What makes an antibody better against a PaaI family thioesterase?

The target is a PaaI family thioesterase from an Acidobacteriota bacterium: MPTPTQQHLEKCREREHPGCVACSPGKIPGLGLEFAVCDDGGVQAAFQCARIYQGYPGLLHGGVSSMLLDAAMANCLFAHDISALTARMILRYQLPVEIDQAATVRAWLREYEPPLYVLEAELEQNGRVLVRASGKFIDREQ
The starting antibody, with heavy chain (H:) and light chain (L:) each numbered straight through from 1: VH: EVQLQESGPSLVKPSQTLSLTCSVTGDSITFGQLSWIRKFPGNKLEYMGYILQGSRIYYHPSLKSRISITRDTSKNQYYLQLNSVTTEDTATYYCARQFNGYWGQGTSVTVSS VL: DIVLTQSPATLSVTPGDSVSLSCRASQSVDDDLHWYQQKSHESPRLLIKYASIRQSGIPSRFSGSGSGTDFTLSINSVETEDFGMYFCQQRLDDPETFGGGTKLEIK

Predicted starting complex, target first:
């Protein structure tokens, strides 16, 4: 399995997600996520929690949180040159996510045995983890 | 073929630090969950902690004041350090990539004066 | 901590018998429940992951079922090589925890 690199991430994302609502900035209006591979091999992106994404007053919509976390896990696989579909995702909403602030979404590979991949992700604000996710992904077959 | 092997002392005196190495061949340790598990006399298994990609580290609450798990990707090794050991730390220690079914053979550590 | 209670503690059977081992979780672990076999002086051997997925190389006489809090490992037609300890493990919540084990022994 390839070592995670920014080059793998960018090439794989362009190939597999050319019009993604979450991670194709400049091609489609959406969340505008730009993921970077970190020195520790995980991926992260910043997200401005603008009012347009509000659910309850002052709080980020829970569905938007799920999109951020799913995108992070998918891009973590792209960093390894893996394209896989989300088969299952479990979210834990531990604390509410506030609007009008930046958030950071991070993801990392927990388990690897092709065609199955298990990833985890966290959404944090101000150094606190607010939402956690675990996802099972299955290789795309061609 | 992936192989994990524990190495380190088999005898440690109380109050000293137990240091173990897991050497991994056939797979990279930069990603995936890298675990330490121990089995006490009497067949009780305890999950000690893990290190993951993304700087994710977890320690069992009962050990968190004295445990450290680290890795060196250039040597493809990861490490367990357990400080201030007592006779209650006598166990067989395993390193593992559990999801894949890859376990080291285990190393027996006795804590005794 | 999620407590896993395995029953029975000991099962005495004759080769050829079919058996079921129980693992009950103190709270839901969804499908994040895994089964191991451990023989004397050996490392744990992964049998079943995610409640029902048989690990590569594990004989088809082993199967797992259940979700949530109640899980079963089934062994159809026990063979002499199957005697030993069996542990369940949950990996949903930290700390990951193991059950106390079931000893499968010859009658």
């Amino acid at each position: 399995m390839p070592t995670p690199t920014q080059q793998h991430l960018e090439k794989c994302r362009e190939r597999e997600h050319p019009g993604c609502v979450a991670c194709s900035p400049g091609k489609i209006p959406g969340l505008g996520l730009e993921f970077a591979v970190c020195d520790d091999g995980g991926v992260q992106a910043a997200f401005q929690c603008a009012r347009i994404y509000q659910g309850y007053p002052g709080l980020l919509h829970g569905g938007v949180s799920s999109m951020l976390l799913d995108a992070a896990m998918a891009n973590c696989l792209f960093a390894h040159d893996i394209s896989a579909l989300t088969a299952r995702m479990i979210l834990r909403y531990q604390l509410p996510v506030e609007i009008d602030q930046a958030a950071t979404v991070r993801a990392w590979l927990r388990e690897y045995e092709p065609p199955l991949y298990v990833l985890e992700a966290e959404l944090e604000q101000n150094g606190r983890v607010l939402v956690r996710a675990s996802g099972k992904f299955i290789d795309r077959e061609q | 073929e992936v192989q994990l092997q524990e190495s380190g002392p088999s005898l440690v005196k109380p109050s000293q630090t137990l240091s173990l190495t897991c050497s991994v061949t056939g797979d990279s340790i930069t990603f995936g969950q890298l675990s330490w598990i121990r089995k006490f006399p009497g067949n009780k298994l305890e999950y000690m902690g893990y290190i993951l990609q993304g700087s994710r580290i977890y320690y069992h609450p009962s050990l968190k004041s004295r445990i450290s798990i680290t890795r060196d990707t250039s040597k493809n090794q990861y490490y367990l350090q357990l400080n201030s050991v007592t006779t209650e730390d006598t166990a067989t220690y395993y390193c593992a990539r559990q999801f894949n079914g890859y376990w080291g053979q285990g190393t027996s550590v006795t804590v005794s004066s | 901590d999620i407590v896993l209670t395995q029953s029975p503690a000991t099962l005495s059977v004759t080769p050829g018998d079919s058996v079921s081992l129980s693992c009950r979780a103190s709270q839901s672990v969804d499908d994040d429940l895994h089964w191991y076999q451990q023989k004397s002086h050996e490392s744990p051997r992964l049998l079943i992951k995610y409640a029902s997925i048989r690990q590569s190389g594990i004989p088809s006489r082993f199967s797992g079922s259940g979700s949530g809090t109640d899980f079963t490992l089934s062994i159809n037609s026990v063979e002499t090589e199957d005697f030993g300890m069996y542990f369940c493990q949950q990996r949903l919540d930290d700390p990951e925890t193991f059950g106390g084990g079931t000893k499968l022994e010859i009658k």
Every structure below is modelled, and whether a replacement helps, hurts or leaves binding unchanged is a computed judgement, not a measurement.

What happens with F to Y at position H:31, in the first heavy-chain loop (CDR-H1), together with L to V at position L:33, in the first light-chain loop (CDR-L1)? The variant comes out level with the starting design in the prediction, so neither replacement is kept. H:F31 lies against the target's M1, H80, L109 and Y112. H:Y31 keeps all of these but H80, while L:33 has no steady target contact with either side chain. Tyrosine is phenylalanine plus one hydroxyl, so a similar fit is perhaps unsurprising.

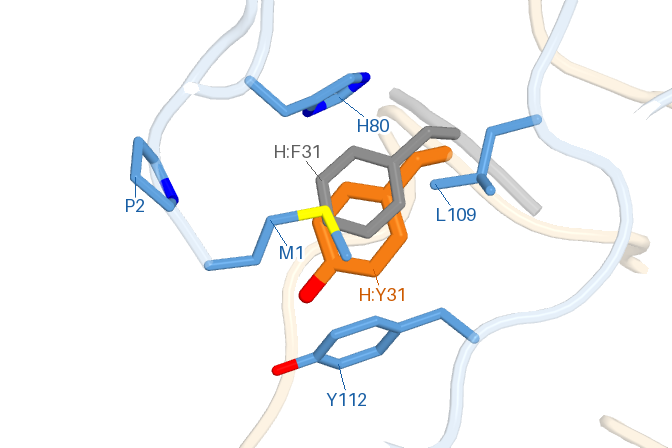
H:F31Y beside target residues M1, H80, L109 and Y112, with the old side chain in gray, the new one in orange and the target in blue. Throughout, dashed lines are the polar contacts of just the one model drawn; the text follows the consensus of the predictions, so the two can differ.

Now take Q to A at position H:33, also in CDR-H1. What does a much smaller side chain do here? The variant is computed to be favorable and becomes the working design. H:Q33 pairs backbone to backbone with the target's R110, and its side chain also hydrogen-bonds to R110 and rests against it. H:A33 keeps only the backbone pairing. Contacts shift elsewhere: L:D32 forms a salt bridge with R88, L:Y50 reaches L116 and L:L92 meets I90, while H:F31 leaves H80, H:L52 leaves W108 and H:Q53 leaves G41. Perhaps the new light-chain contacts outweigh the polar one given up at R110.

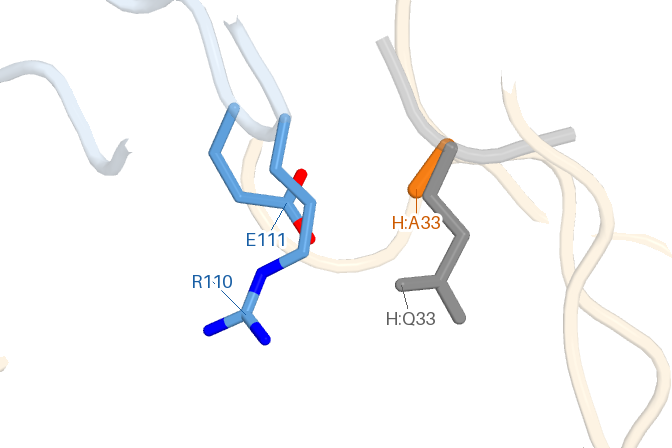
H:Q33A beside target residues R110 and E111.

Next door, at position H:32, sits a glycine. What if it becomes tyrosine, G to Y? This variant scores about even with the working design, which stays as it was. The glycine only grazes M1, L109 and R110. H:Y32 hydrogen-bonds through its side chain to the backbone of M1 and lies against M1 and Y112. In exchange, the backbone pairing between H:A33 and R110 disappears, as does the salt bridge from L:D32 to R88, and H:F31 moves from M1 to D40. H:L52 regains W108 and H:Q53 gains a hydrogen bond to H80. The likeliest reading is that the large polar aromatic ring earns about what its arrival costs.

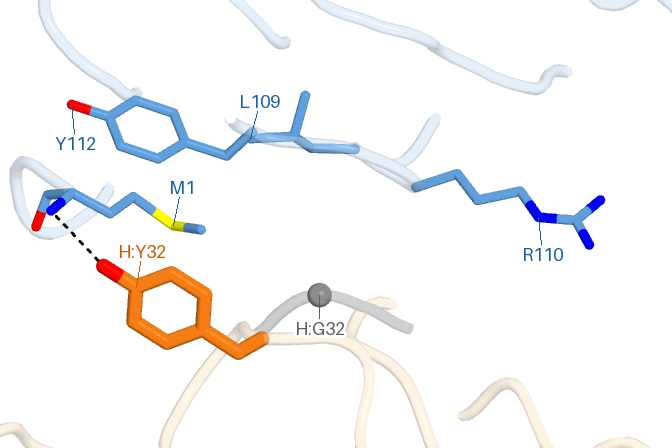
H:G32Y beside target residues M1, L109, R110 and Y112.

What about N to S at position H:100, in the third heavy-chain loop (CDR-H3)? The prediction puts this variant behind the working design, and asparagine stays. The H:N100 side chain forms two hydrogen bonds, one to the backbone of Y112 and one to E113. H:S100 retains the bond to E113 but loses the one to Y112. Serine is polar too, but shorter, which may be why it holds only one of the two partners.

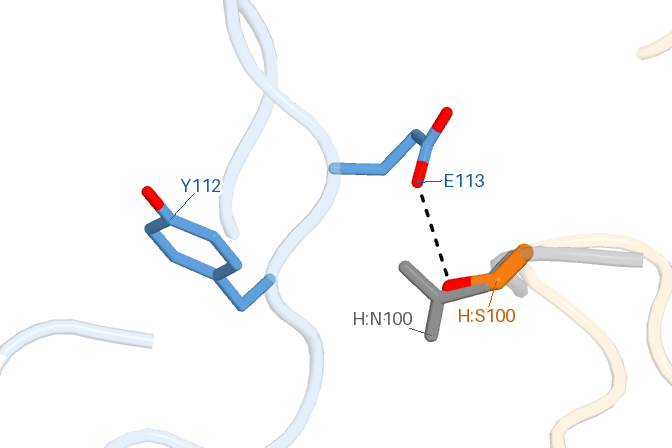
H:N100S beside target residues Y112 and E113.

Back at position H:32, could a small charged residue serve, with G to D? The variant scores below the working design, and the glycine remains. H:D32 rests against M1. As with tyrosine, H:A33 loses its backbone pairing with R110, L:D32 loses its salt bridge with R88, and H:F31 trades M1 for D40. H:Q53 gains contact with G41 and a hydrogen bond to H80. Unlike tyrosine, aspartate makes no hydrogen bond to the target, so it probably offers less to offset those losses.

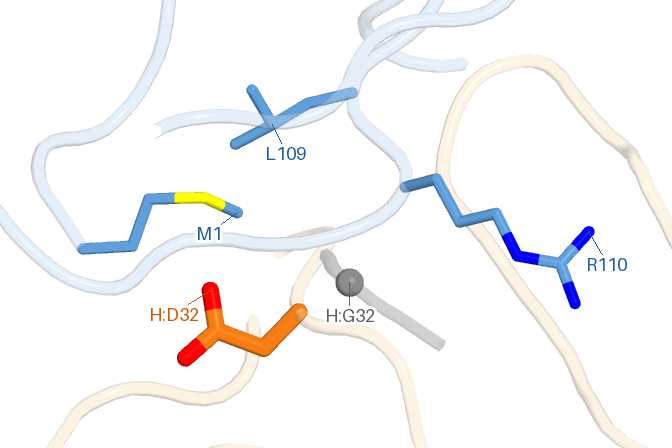
H:G32D beside target residues M1, L109 and R110.

And a long, greasy side chain at the same place, G to M at position H:32? The prediction is strongly unfavorable, and the replacement is dropped. H:M32 also rests against M1, and the same pairing with R110 and salt bridge with R88 are lost. H:F31 again shifts from M1 to D40, while H:Q53 gains H80 and W108. These contacts are much like those of aspartate, so they don't explain why methionine fares so much worse.

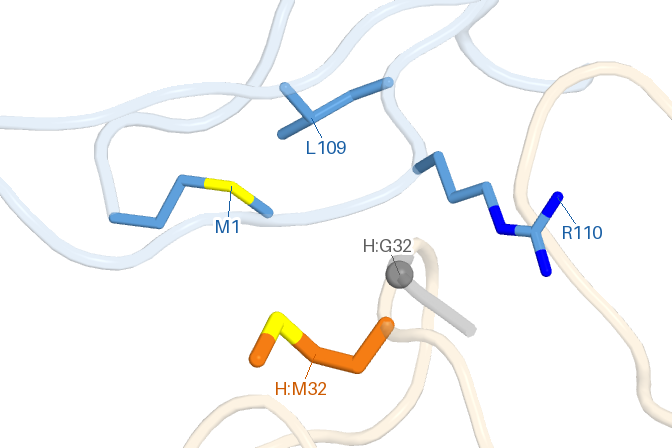
H:G32M beside target residues M1, L109 and R110.

Suppose position H:31 changes from F to I while R becomes S at position L:91, in the third light-chain loop (CDR-L3). Does the pair hold up? It is computed to be unfavorable, and neither replacement is carried forward. In the working design H:F31 lies against M1, T3, P4 and G41; H:I31 touches M1, H80 and L109 instead. L:R91 forms a salt bridge with E111, and L:S91 has no steady target contact. L:D32 does gain a salt bridge with K136. Serine has no charge to offer E111, a plausible part of the loss, but the two replacements can't be separated.

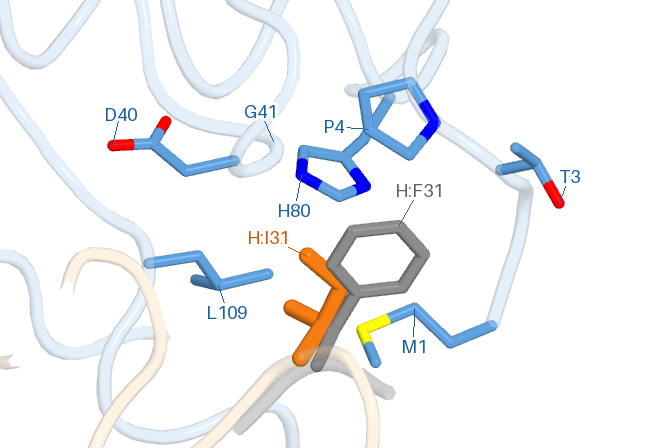
H:F31I beside target residues M1, T3, P4, G41, H80 and L109.

Since E113 is acidic, would an arginine at position H:100 suit it? Here N to R is tried with L to Q at position L:92, in CDR-L3. The variant comes out behind in the prediction, and the working design is unchanged. H:R100 does form a salt bridge with E113, and it hydrogen-bonds to the Y112 side chain and lies against it. The asparagine's bond to the Y112 backbone is gone, though. L:L92 gives up its contact with I90, and L:Q92 makes a hydrogen bond to R92 through its own backbone. L:Y50 also leaves L116, and H:F31 swaps M1 for H80. The lost greasy contacts may matter, but nothing here shows which replacement is to blame.

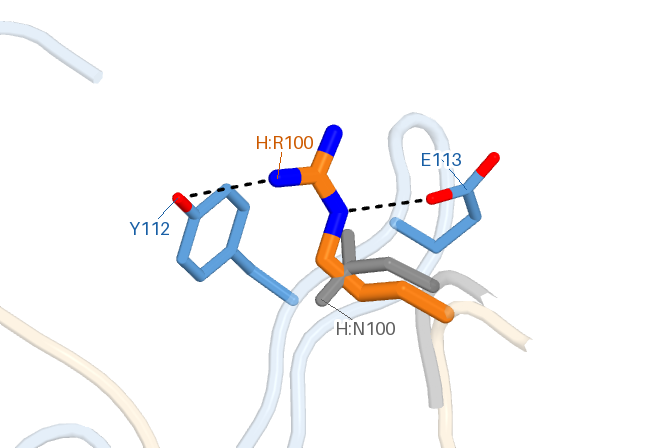
H:N100R beside target residues Y112 and E113.

What does the arginine at position H:56, in the second heavy-chain loop (CDR-H2), contribute? Replace R with G and see. The variant scores far below the working design, so the arginine stays. H:R56 lies against W108 and forms salt bridges with E120 and E122, though it also sits near the like-charged R132. For the glycine variant the predicted complex is too uncertain for its contacts to be read. Glycine has no side chain with which to meet either the acids or the tryptophan, which probably accounts for much of the drop.

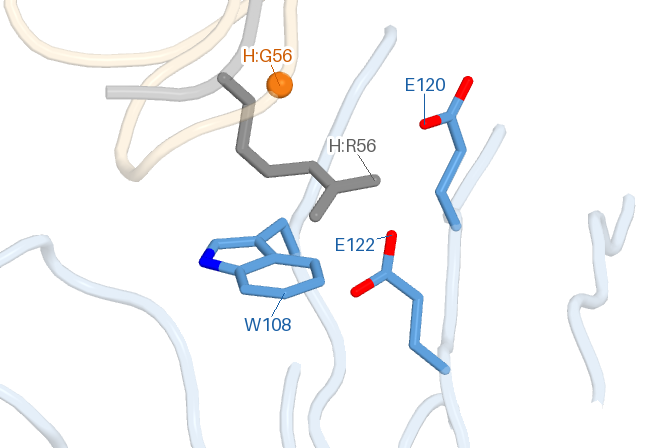
H:R56G beside target residues W108, E120 and E122.

Can a residue matter without touching the target? Position H:98, in CDR-H3, has no steady target contact, and here it goes from Q to L. The variant is computed to be favorable and becomes the new working design. H:L98 doesn't touch the target either. Elsewhere, L:D32 now rests against R88 and L:Q55 hydrogen-bonds to E113. Those are modest changes, and the contacts don't say how a residue away from the target brings them about.

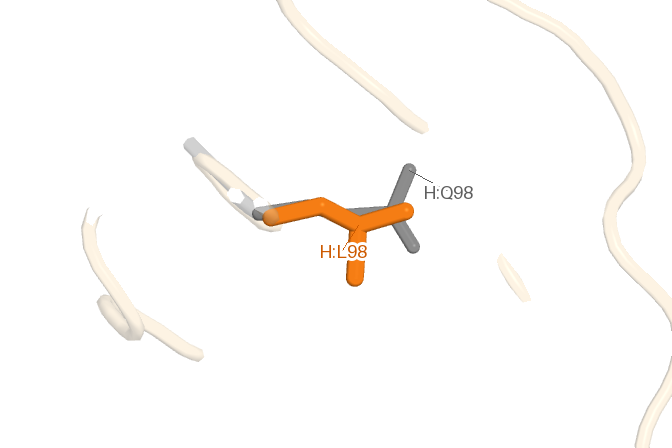
H:Q98L, with no target residue close enough to be drawn.

If glycine is too little at position H:56, how about R to H? This variant is also predicted to be worse, though not as drastically as glycine, and arginine is retained. H:H56 still lies against W108, but both salt bridges, to E120 and E122, are missing. Histidine is shorter than arginine and mostly uncharged at neutral pH, which would fit a side chain that keeps the aromatic neighbor and loses the acidic ones.

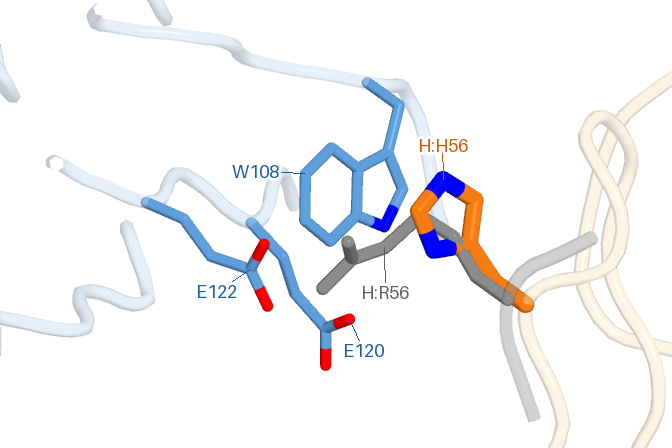
H:R56H beside target residues W108, E120 and E122.

What does position H:100 make of a side chain of moderate length but no polarity, N to M? The prediction is heavily unfavorable, and asparagine stays. In the working design H:N100 hydrogen-bonds to the backbone of Y112; H:M100 has no steady target contact at all. H:F99 loses Y112, L:Q55 loses its bond to E113, and H:F31 gains only G41. Methionine is a poor substitute for an amide in hydrogen bonding, the simplest reason to suggest.

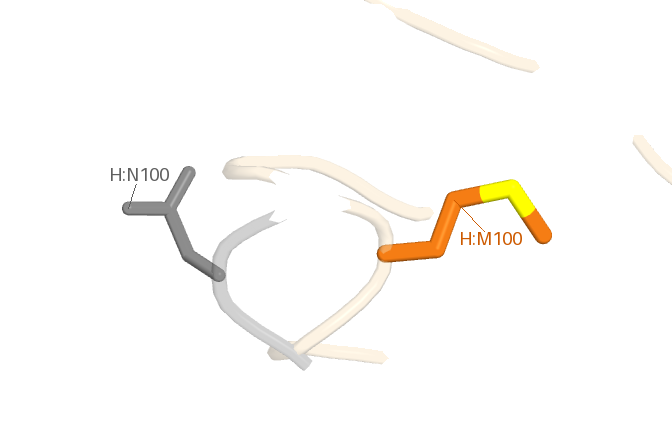
H:N100M, with the old binder laid onto the new pose and no target residue close enough to be drawn.

Try another greasy residue there, N to L at position H:100, while L is trimmed to A at position H:52, in CDR-H2. How does the pair score? Far below the working design, so both are discarded. H:L52 rests against R110, whereas H:A52 only grazes L109. H:L100 lies against E113 and lacks the bond to the Y112 backbone. H:Q53 gains contacts with G41 and W108, but L:D32 leaves R88 and L:Q55 leaves E113. A greasy side chain beside an acid is a weak match, which may contribute, yet the shares of the two replacements remain unknown.

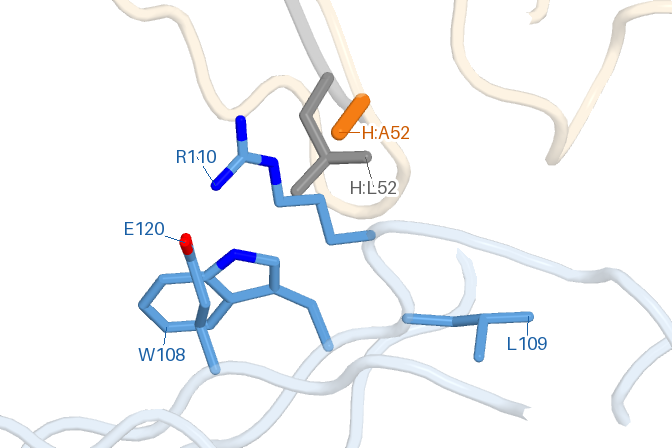
H:L52A beside target residues W108, L109, R110 and E120.

Does the length of an acid matter at position L:93, in CDR-L3? Here D becomes E. The variant is predicted to be on a par with the working design, and aspartate stays. Both side chains form a salt bridge with R92. L:E96 gains one with R110, while L:D32 no longer rests against R88. The two acids carry the same charge, which is probably what R92 responds to.

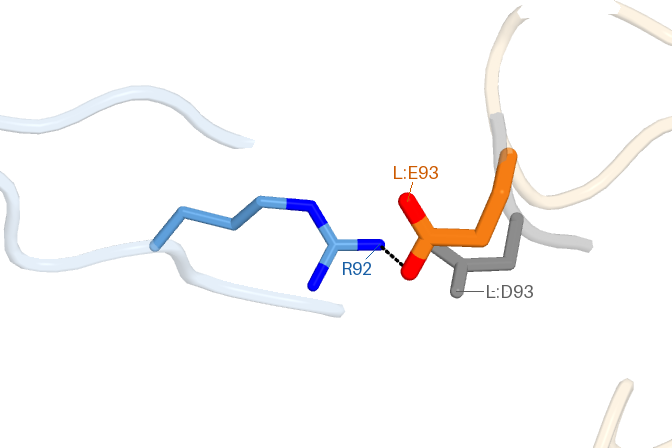
L:D93E beside target residue R92.

The first pair deserves a second look, now that H:33 is alanine and H:98 is leucine: F to Y at position H:31 with L to V at position L:33. Is the answer the same? No: this time the variant comes out ahead in the prediction, and both replacements join the working design. Yet H:Y31 touches M1, T3 and P4 just as H:F31 does, and L:33 still has no steady target contact. The contacts don't explain the gain, and the two can't be credited separately. What the comparison does show is that the value of a replacement can depend on the design around it.

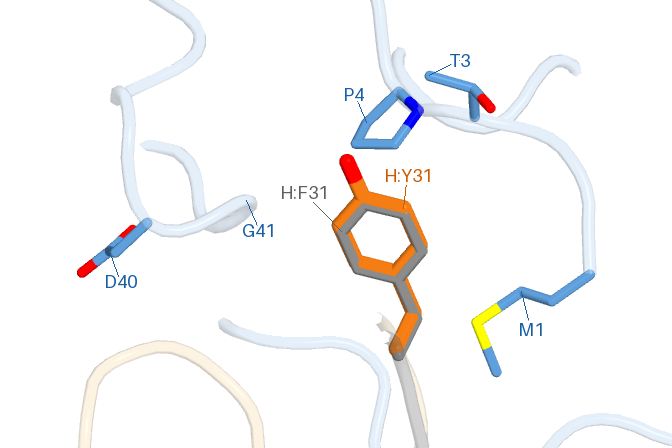
H:F31Y beside target residues M1, T3, P4, D40 and G41.

How much room is there at position H:32? Test the smallest step, G to A. The variant is computed to be unfavorable, and glycine stays. H:A32 merely grazes M1. The backbone pairing between H:A33 and R110 is lost once more, H:Y31 moves from M1 to D40 and G41, and H:Y50 loses its hydrogen bond to E120, while H:Q53 gains one to H80. Even one added methyl group seems to cost more than it brings.

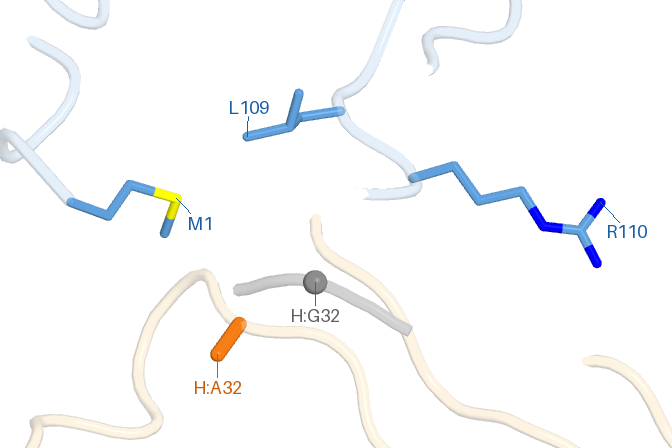
H:G32A beside target residues M1, L109 and R110.

The best design overall therefore carries four replacements, Q to A at H:33, Q to L at H:98, F to Y at H:31 and L to V at L:33, and is predicted to be far better than the start: VH: EVQLQESGPSLVKPSQTLSLTCSVTGDSITYGALSWIRKFPGNKLEYMGYILQGSRIYYHPSLKSRISITRDTSKNQYYLQLNSVTTEDTATYYCARLFNGYWGQGTSVTVSS VL: DIVLTQSPATLSVTPGDSVSLSCRASQSVDDDVHWYQQKSHESPRLLIKYASIRQSGIPSRFSGSGSGTDFTLSINSVETEDFGMYFCQQRLDDPETFGGGTKLEIK

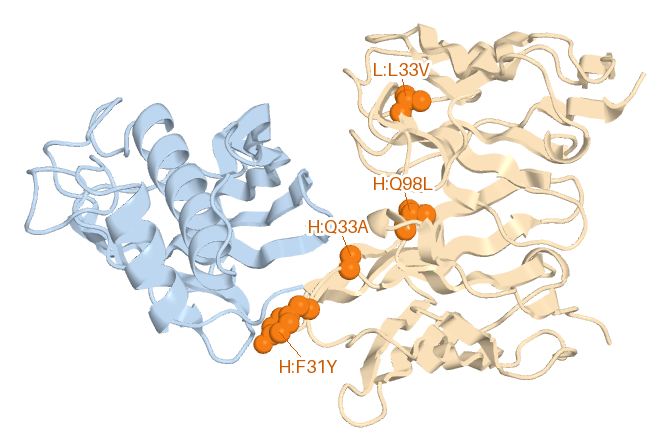
The whole final complex, with the target in pale blue, the binder in pale orange and the side chains that differ from the start as orange spheres.

So what does this target want from a binder? The predictions favor a long, positively charged side chain at H:56, where arginine meets W108, E120 and E122; glycine and histidine both fall short. At H:100 they favor asparagine, whose side chain bonds to the Y112 backbone. Serine and methionine each score lower alone, and arginine and leucine do so in company. Position H:32 is best left as glycine: alanine, aspartate and methionine are all unfavorable, and tyrosine only breaks even. At H:33, small alanine is preferred to glutamine.

An aromatic residue looks suitable at H:31, though isoleucine was tried only alongside the loss of L:R91. That arginine's salt bridge with E111 looks worth keeping, with the same doubt, as does the greasy contact of H:L52 with R110. On the light chain, an acid at L:93 suits R92, and either length will do. The acids at L:30, L:31 and L:32 face R88, with L:31 also reaching K136, and H:F99 lies against a patch that includes Y112 and L116; these fit on charge and greasiness but were never replaced. What to avoid, then, is bulk at H:32, greasy side chains at H:100, and the loss of positive charge at H:56.